# Reshaping an antibody interface with phosphoribosylpyrophosphate synthetase

The starting design was an antibody Fv modelled against phosphoribosylpyrophosphate synthetase from Chitinophagaceae, possibly a single domain of it. All structures and outcomes here were computed, and none was confirmed by experiment.

Target: MQQNEMNTLSEVLENLKNRSCDVEFLWNENSLVAGGKNYEPQSLQIIKTYRFEGDSNPDDSAILYVLKTNDGVIGYSLDSYGANLNYDEAYNNFIRQIPISGHNEQLKFEL

Starting design: VH: QVQLVQSGAEVKKPGASVKVSCKAFGYNFTNTKIHWVRQAPGQGLEWVGWIRIIAGKINYAQKFQGRVTMTRDTSISTAYMELSRLRSDDTAVYYCARSLGHGIILDIWGQGTMVTVSS VL: DIQMTQSPSSVSASVGDRVTIACRASESSYNFLNWYQQRPGKAPQLLIYATKKLQSGVPSRFSGSGSGTDFTLTINSLQPEDFATYYCQQFGESQNTFGGGTKLEIK

Predicted structure:
Amino acid sequence: MQQNEMNTLSEVLENLKNRSCDVEFLWNENSLVAGGKNYEPQSLQIIKTYRFEGDSNPDDSAILYVLKTNDGVIGYSLDSYGANLNYDEAYNNFIRQIPISGHNEQLKFEL
Amino acid sequence: QVQLVQSGAEVKKPGASVKVSCKAFGYNFTNTKIHWVRQAPGQGLEWVGWIRIIAGKINYAQKFQGRVTMTRDTSISTAYMELSRLRSDDTAVYYCARSLGHGIILDIWGQGTMVTVSS
Amino acid sequence: DIQMTQSPSSVSASVGDRVTIACRASESSYNFLNWYQQRPGKAPQLLIYATKKLQSGVPSRFSGSGSGTDFTLTINSLQPEDFATYYCQQFGESQNTFGGGTKLEIK
């Protein structure tokens, strides 16, 4: 049986690197940026989301969004998950505006 | 109180290595990046690299590839930067600074660690 | 790589003056820029992020503006604590880029 839970962040990041999907989209307090370009929510799709739970401290939980741009770049944005001291309302509001990709696109991107 | 506290000043000879520590207080260390930025005497700021604390992913400025190693110990909320094969032009104050995991804004800075490289 | 040019490299001014510091990026691919203040003997501190947003605790006499390649930091009615060096900063995919700094000195 193939495991559908590559549960460690390290395993997910290595898999993304091996697939050349490891561009990191960074939050500049207004938009996500990569490769010298700014991306608005409508120029992005979330094609996969990974949640990583903290073992001994729930505040250590993380979430990774696999993103695809309208110009064909695939990469990720990585953030804190759940209620914690690092919560960023503006970033999370931006993420909520990003459309989730269609079913076929999600199936093509299985880790 | 959110803060970063760095180890004390170091004096080294050329060819040696130095390891600077950066301990975090008052925030979730694991879901952040620690950047290292240096400042030679009378000069501006120069970015050295960052480490993403969860999973330990690194990103070094090209200038420092092969000489810098960034590590962390999450059990004591501490990041480290080691610079090897020191030269006199590595004399600088070395700062650590935090960004949130998704971002690049350096919103919390350590007090700096003076590293002096002299014969 | 994006290069950041700050001007002037230094400026002398008096308490109560209005000062404008410029930062120019070599490319227009980044539309947002951060400013840091470094007082003598101290670590840099975030002052303005996303071009014009003030960090918590920063007085309203500080403002940022700009777009494309040209950005400015303005200090209205200088106070004694404002005499410091100011750095602009933009980020790239694999590295941060700082301007060369502008030292604001008391006249």

Numbering runs sequentially along each chain. Binder residues carry a VH or VL label, and unlabelled residues are the target's.

In CDR-H3, VH His102 made backbone hydrogen bonds with Trp27 and Leu78. VH Lys33 and VH Arg52 formed salt bridges with Glu24, while CDR-H1 lay along Asp59 to Ser61. VL rested mostly aromatic side chains on the stretch from Asn28 to Gly36. Each variant was built on and compared with the incumbent, the best design so far.

## VL E93Y

VL Glu93, in CDR-L3, only grazed Val23 and Gly35. Tyrosine there was computed to be unfavorable. The variant had no reliable pose, so contacts could not explain the result.

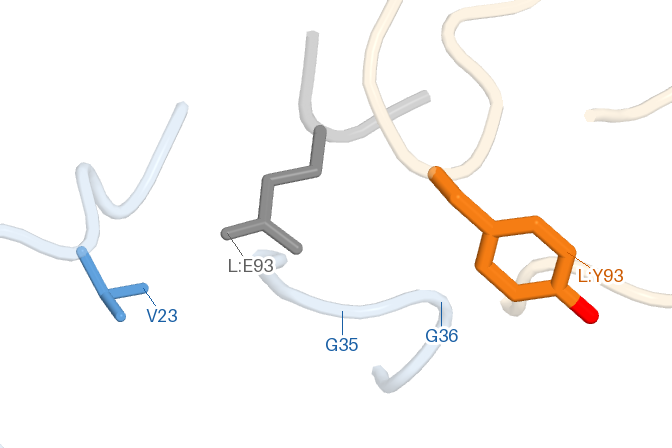
VL E93Y overlaid on the earlier pose near Val23, Gly35 and Gly36, with the old side chain gray, the new one orange and target residues blue. These views use one predicted model apiece and draw its polar contacts as dashes; only those that persist from model to model count as bonds in the text.

## VH N31Y and VL Y30L

VH Asn31 in CDR-H1 hydrogen-bonded to the backbone of Asp59 and Ser61, and VL Tyr30 in CDR-L1 rested on Gly36. The pair was computed to be unfavorable and could not be placed confidently. Losing the asparagine's bonds for a bulky ring may have contributed.

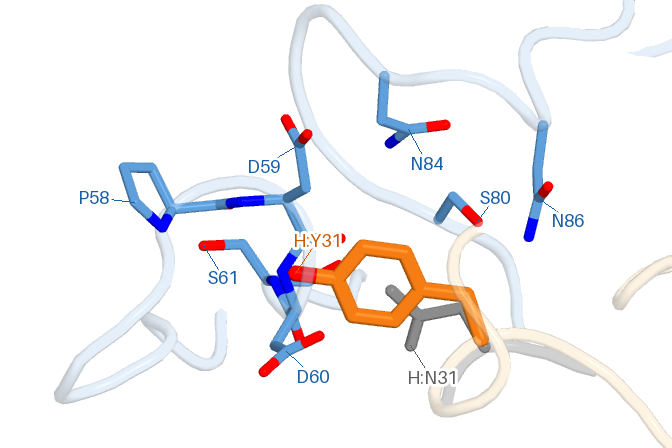
VH N31Y overlaid on the earlier pose near Asp59, Ser61 and Ser80.

## VH I104L and VL Y30W

VH Ile104 in CDR-H3 lay against Leu26, and VL Tyr30 against Gly36. These mutations were computed to be unfavorable. No dependable pose emerged to show why two chemically conservative changes were costly.

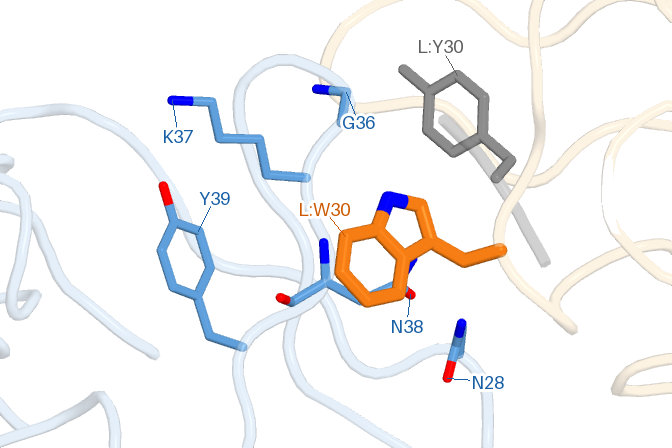
VL Y30W overlaid on the earlier pose near Asn28, Gly36 and Asn38.

## VL F32E and VL Y49W

VL Phe32 in CDR-L1 contacted Asn28 and Asn30, while framework VL Tyr49 touched Glu29. The computed effect was unfavorable, and the pose uncertain. A new carboxylate near Glu29 might have been repelled, though the larger tryptophan could also have been responsible.

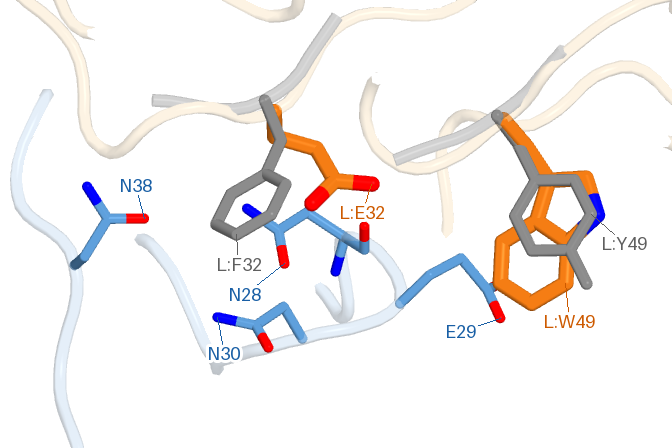
VL F32E and VL Y49W overlaid on the earlier pose near Asn28, Glu29 and Asn30.

## VH K33W and VL E93H

VH Lys33 in CDR-H1 paired with Glu24, and VL Glu93 skimmed Val23 and Gly35. This variant was computed to be unfavorable, leaving the starting design as incumbent. Its placement was unresolved, but tryptophan cannot form a salt bridge, a plausible cost.

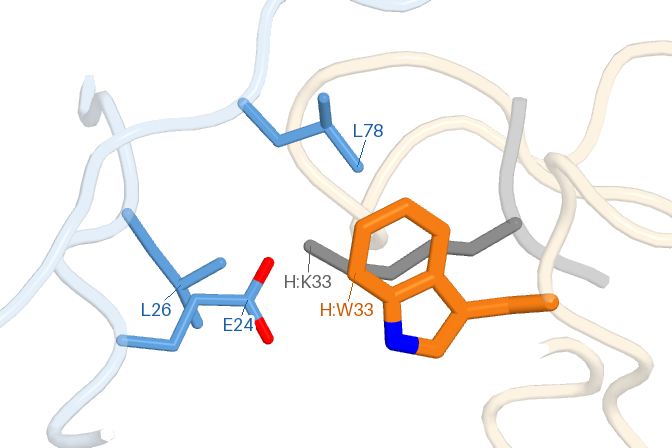
VH K33W with Glu24, Leu26 and Leu78.

## VH N31L and VH G101L

VH Asn31 bonded to the backbone of Asp59 and Ser61, while VH Gly101 in CDR-H3 scarcely reached Glu24 and Leu78. Together the mutations were computed to be strongly favorable, and the variant became the incumbent.

VH Leu31 nestled against Asp60, Ser61, Ala62, Ser80 and Leu85, with a backbone hydrogen bond to Ser80. VH Leu101 covered Leu78 and Ser80. The pose shifted, exchanging hydrogen bonds to Asp59 and Asn86 for contacts with Asn84 and Leu85. Burying nonpolar surface probably helped, although neither leucine was tested alone.

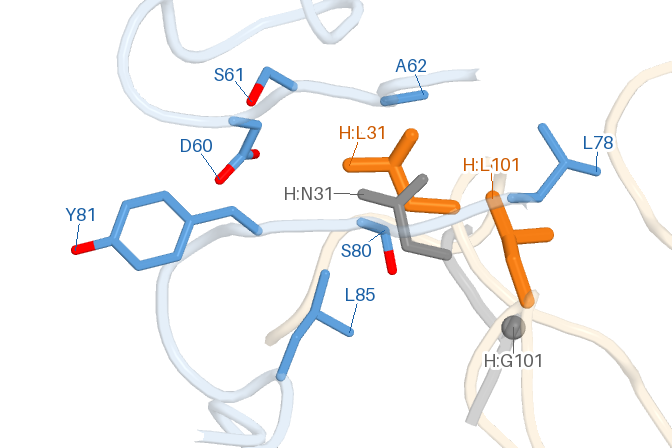
VH N31L and VH G101L with Ala62, Leu78, Ser80 and Leu85.

## VH T32Y and VH W50Q

VH Thr32 in CDR-H1 brushed Leu85, and VH Trp50 in CDR-H2 brushed Glu24. Replacing both was computed to be strongly unfavorable. Neither new residue held a target contact, and the pose moved, losing contacts with Asn84 and Leu85. The original residues may have supported the binding loops.

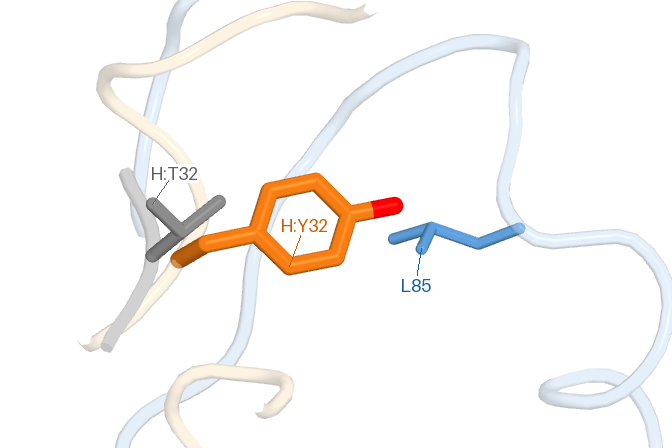
VH T32Y with Leu85.

## VH H102K and VL Y30N

Besides its backbone bonds, VH His102 lay against Trp27 and Tyr91 and hydrogen-bonded to Asp79 and Asp88. VL Tyr30 by now touched Val33 and bonded through its backbone to Asn28. The pair was computed to be favorable and was carried forward.

VH Lys102 kept the backbone pairing and aromatic neighbours and formed a salt bridge with Asp79. The backbone of VL Asn30 bonded to the target's Asn30. A full positive charge likely suited this acidic site, though the VL mutation may have contributed.

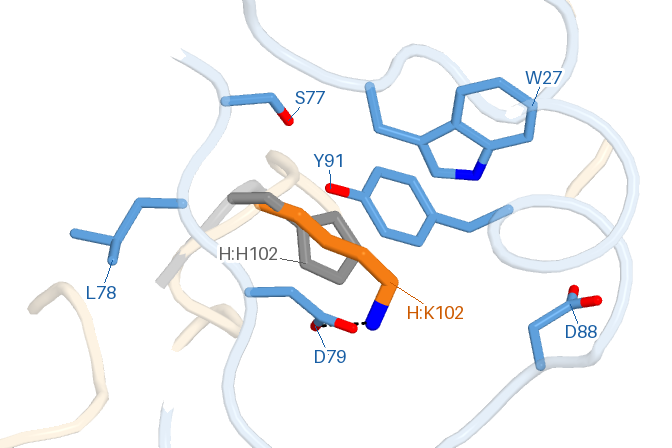
VH H102K with Trp27, Leu78, Asp79, Asp88 and Tyr91.

## VH D107N

VH Asp107 in CDR-H3 had no persistent target contact. The mutation was computed to be roughly neutral and was not kept. Asparagine made no lasting contact either, suggesting that the charge mattered little in this incumbent.

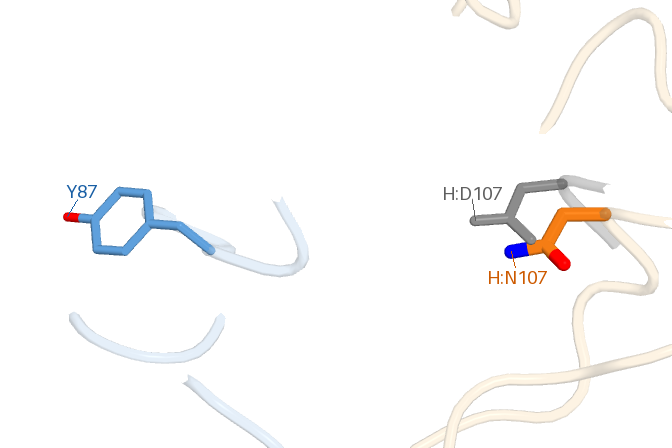
VH D107N with Tyr87.

## VH K33R

VH Lys33 no longer paired with Glu24 in the incumbent and only grazed Leu26. Arginine was computed to be favorable, giving a new incumbent. It restored the Glu24 salt bridge, probably because its longer side chain and broad guanidinium group reached the carboxylate more easily. Elsewhere, VL Glu93 gained a hydrogen bond to the Gly36 backbone.

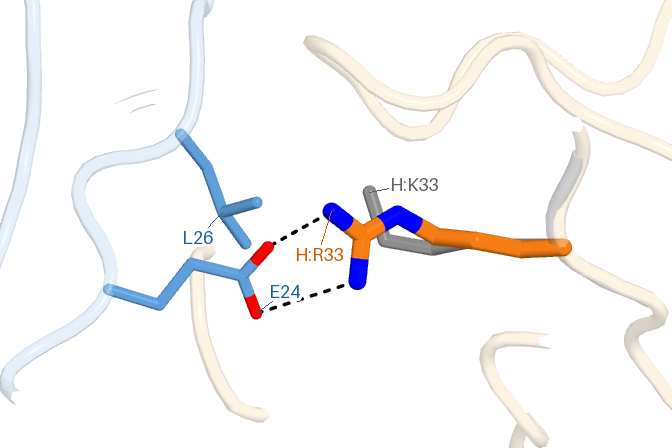
VH K33R with Glu24 and Leu26.

## VH L101Y and VH D107E

VH Leu101 sat against Leu78 and Asp79, and VH Asp107 now touched and hydrogen-bonded to Tyr87. The computed outcome was strongly unfavorable. VH Tyr101 merely skimmed Asp79 and Ser80, while VH Glu107 lost hold of Tyr87. Both larger side chains made less contact, suggesting a poorer fit.

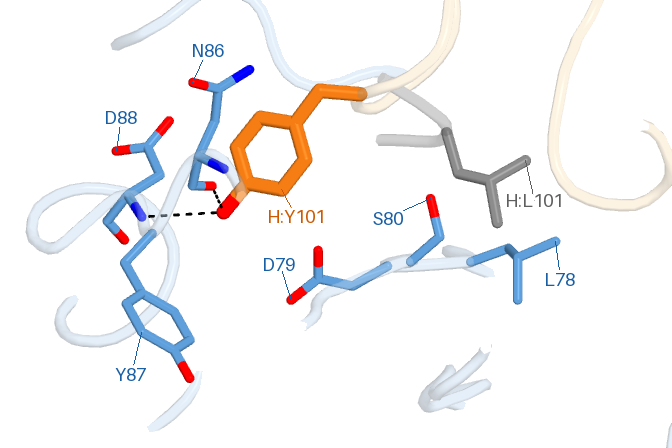
VH L101Y with Leu78, Asp79, Ser80 and Tyr87.

## VH A55I and VL F91H

VH Ala55 in CDR-H2 hardly reached Ser10 and Leu13, and VL Phe91 in CDR-L3 leaned on Asn28. This combination was computed to be unfavorable. VH Ile55 settled against Ser10 and Leu13 and VL His91 retained Asn28, but VH Arg52 left Leu78. That loss may have outweighed the added packing.

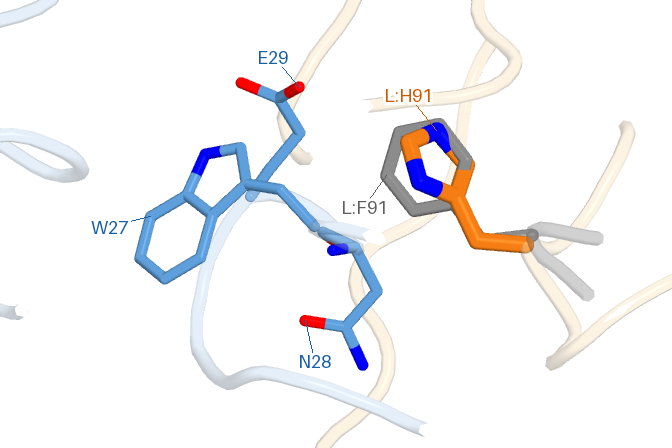
VL F91H with Trp27, Asn28 and Glu29.

## VL A50H

VL Ala50 in CDR-L2 touched Glu29. Histidine was computed to be unfavorable. It reached both Asn28 and Glu29, yet VH Ile105 lost Glu29, VL Tyr49 lost its bond to Asp88, and VH Arg52 lost Leu78. The ring probably displaced its neighbours.

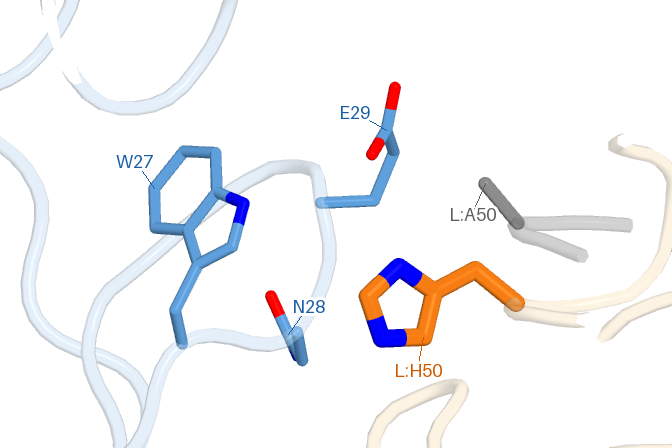
VL A50H with Trp27, Asn28 and Glu29.

## VH L100A and VH I105V

In CDR-H3, VH Leu100 lay along Leu85, Asn86 and Tyr87, and VH Ile105 met Glu29 and Tyr87. Trimming both was computed to make little difference, so the incumbent stayed. VH Ala100 lost steady contact and VH Val105 kept only Glu29. A new salt bridge from VH Lys102 to Asp88 may have compensated.

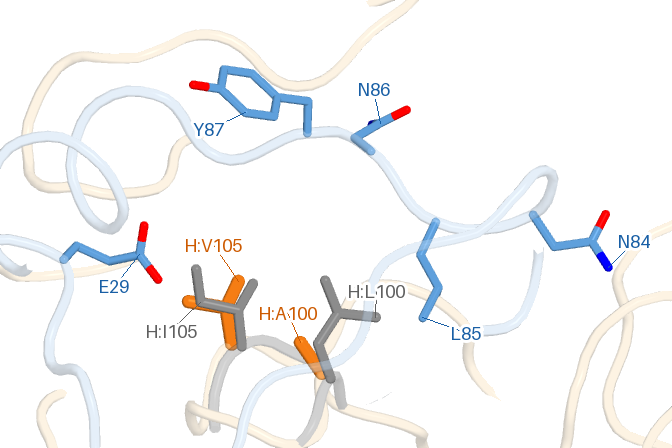
VH L100A and VH I105V with Glu29, Leu85, Asn86 and Tyr87.

## VH R52K and VL F32L

VH Arg52 in CDR-H2 paired with Glu24, hydrogen-bonded to Tyr76 and rested on Leu78. VL Phe32 contacted Glu29 and Asn30. The variant was computed to be strongly unfavorable. VL Leu32 kept the same partners, and VH Lys52 kept the polar bonds but lost Leu78. VH Lys57 also lost its Glu24 salt bridge. Preserving charge alone may have been insufficient.

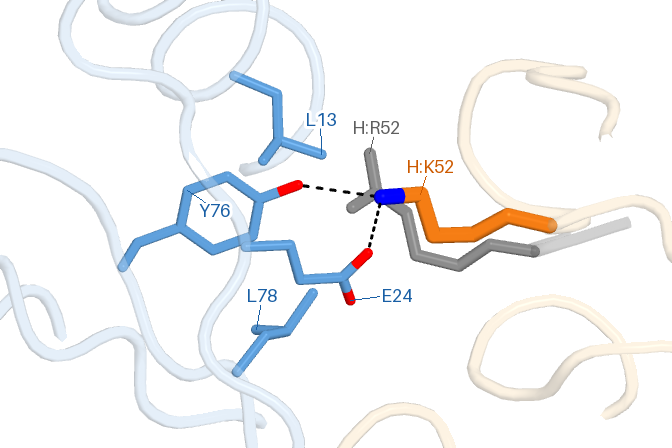
VH R52K with Leu13, Glu24, Tyr76 and Leu78.

## VH W50H and VL K53M

VH Trp50 lightly touched Glu24, while VL Lys53 in CDR-L2 formed a salt bridge with Asp88. Changing them was computed to be strongly unfavorable. Neither replacement engaged the target steadily, and the pose shifted. The lost charge pair, weaker loop support or both could have accounted for this.

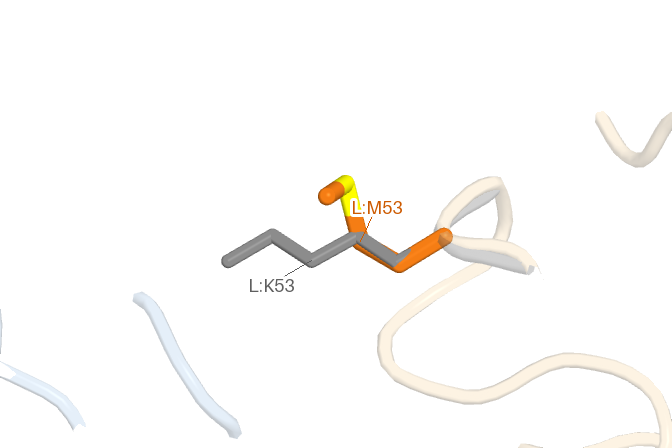
VL K53M with the old binder overlaid on the new pose and no target residue near enough to draw.

## VH K102E and VL F32Y

VH Lys102 paired with Asp79 and with the backbone of Trp27 and Leu78, while VL Phe32 met Glu29 and Asn30. The computed effect was strongly unfavorable. VL Tyr32 preserved its contacts. VH Glu102 gained hydrogen bonds to Ser80 but lost the Leu78 backbone bond and sat close to Asp79, making charge repulsion a likely cause.

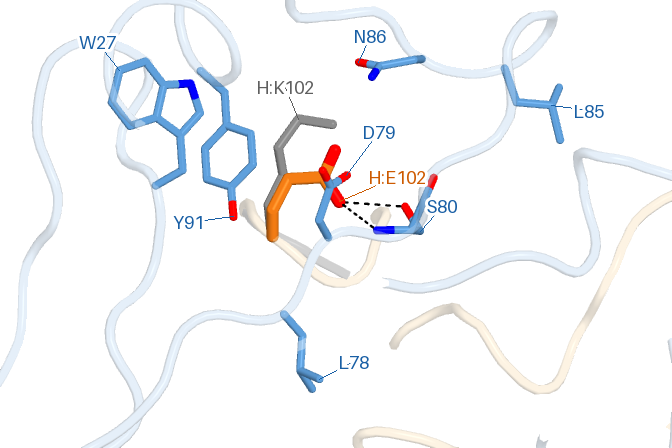
VH K102E with Trp27, Leu78, Asp79, Ser80 and Tyr91.

## VH R52K and VL A50T

VH Arg52 engaged Glu24, Tyr76 and Leu78, and VL Ala50 touched Glu29. This pair was computed to be strongly unfavorable. VL Thr50 retained Glu29, but VH Lys52 again lacked the Leu78 contact, and VH Lys57 again lost Glu24. The recurrence suggested that arginine's shape mattered, although VH R52K was never tested alone.

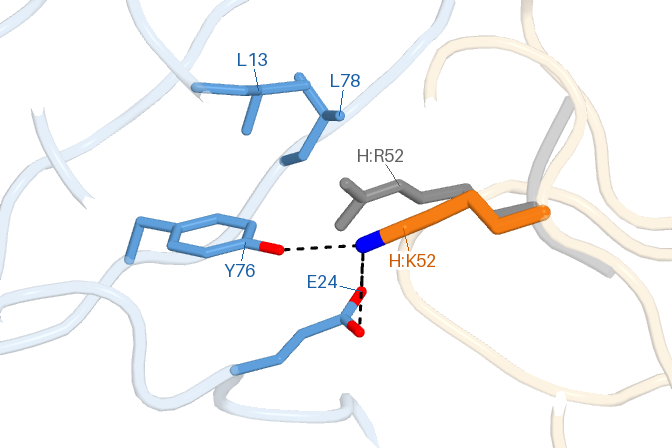
VH R52K among Leu13, Glu24, Tyr76 and Leu78.

## The resulting design

The best design was the incumbent established by VH K33R, which also carried VH N31L, VH G101L, VH H102K and VL Y30N. It was computed to be far more favorable than the start, with a confidently predicted interface.

Final design: VH: QVQLVQSGAEVKKPGASVKVSCKAFGYNFTLTRIHWVRQAPGQGLEWVGWIRIIAGKINYAQKFQGRVTMTRDTSISTAYMELSRLRSDDTAVYYCARSLLKGIILDIWGQGTMVTVSS VL: DIQMTQSPSSVSASVGDRVTIACRASESSNNFLNWYQQRPGKAPQLLIYATKKLQSGVPSRFSGSGSGTDFTLTINSLQPEDFATYYCQQFGESQNTFGGGTKLEIK

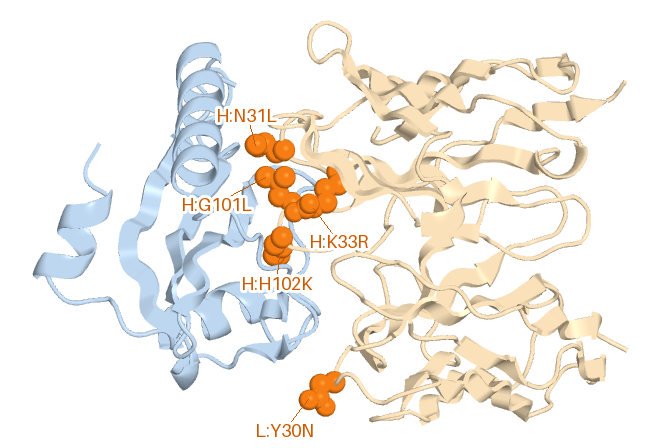
The final complex, with the target pale blue, the binder pale orange and side chains that differ from the start as orange spheres.

## What the predictions favored for this target

The predictions favored positive charges facing the target's acidic residues. VH Arg33, VH Arg52 and VH Lys57 surrounded Glu24, and VL Lys53 met Asp88. VH Lys102 paired with Asp79 while its backbone bonded to Trp27 and Leu78.

Around Leu78, Ser80 and Leu85, they favored medium-sized aliphatic side chains, with leucines at VH 31 and 101 arriving together in the largest gain. Along Asn28 to Asn30, the preferred arrangement kept aromatic residues at VL 32, 49 and 91 beside a small alanine at VL 50.

The predictions argued directly against histidine at VL 50 and tyrosine at VL 93. Paired mutations gave less certain warnings against an acid at VH 102, lysine at VH 52, aromatic rings at VH 31, 33 or 101, and replacing VH Trp50 despite its marginal contact. Added bulk was not favored where it cost existing contacts elsewhere.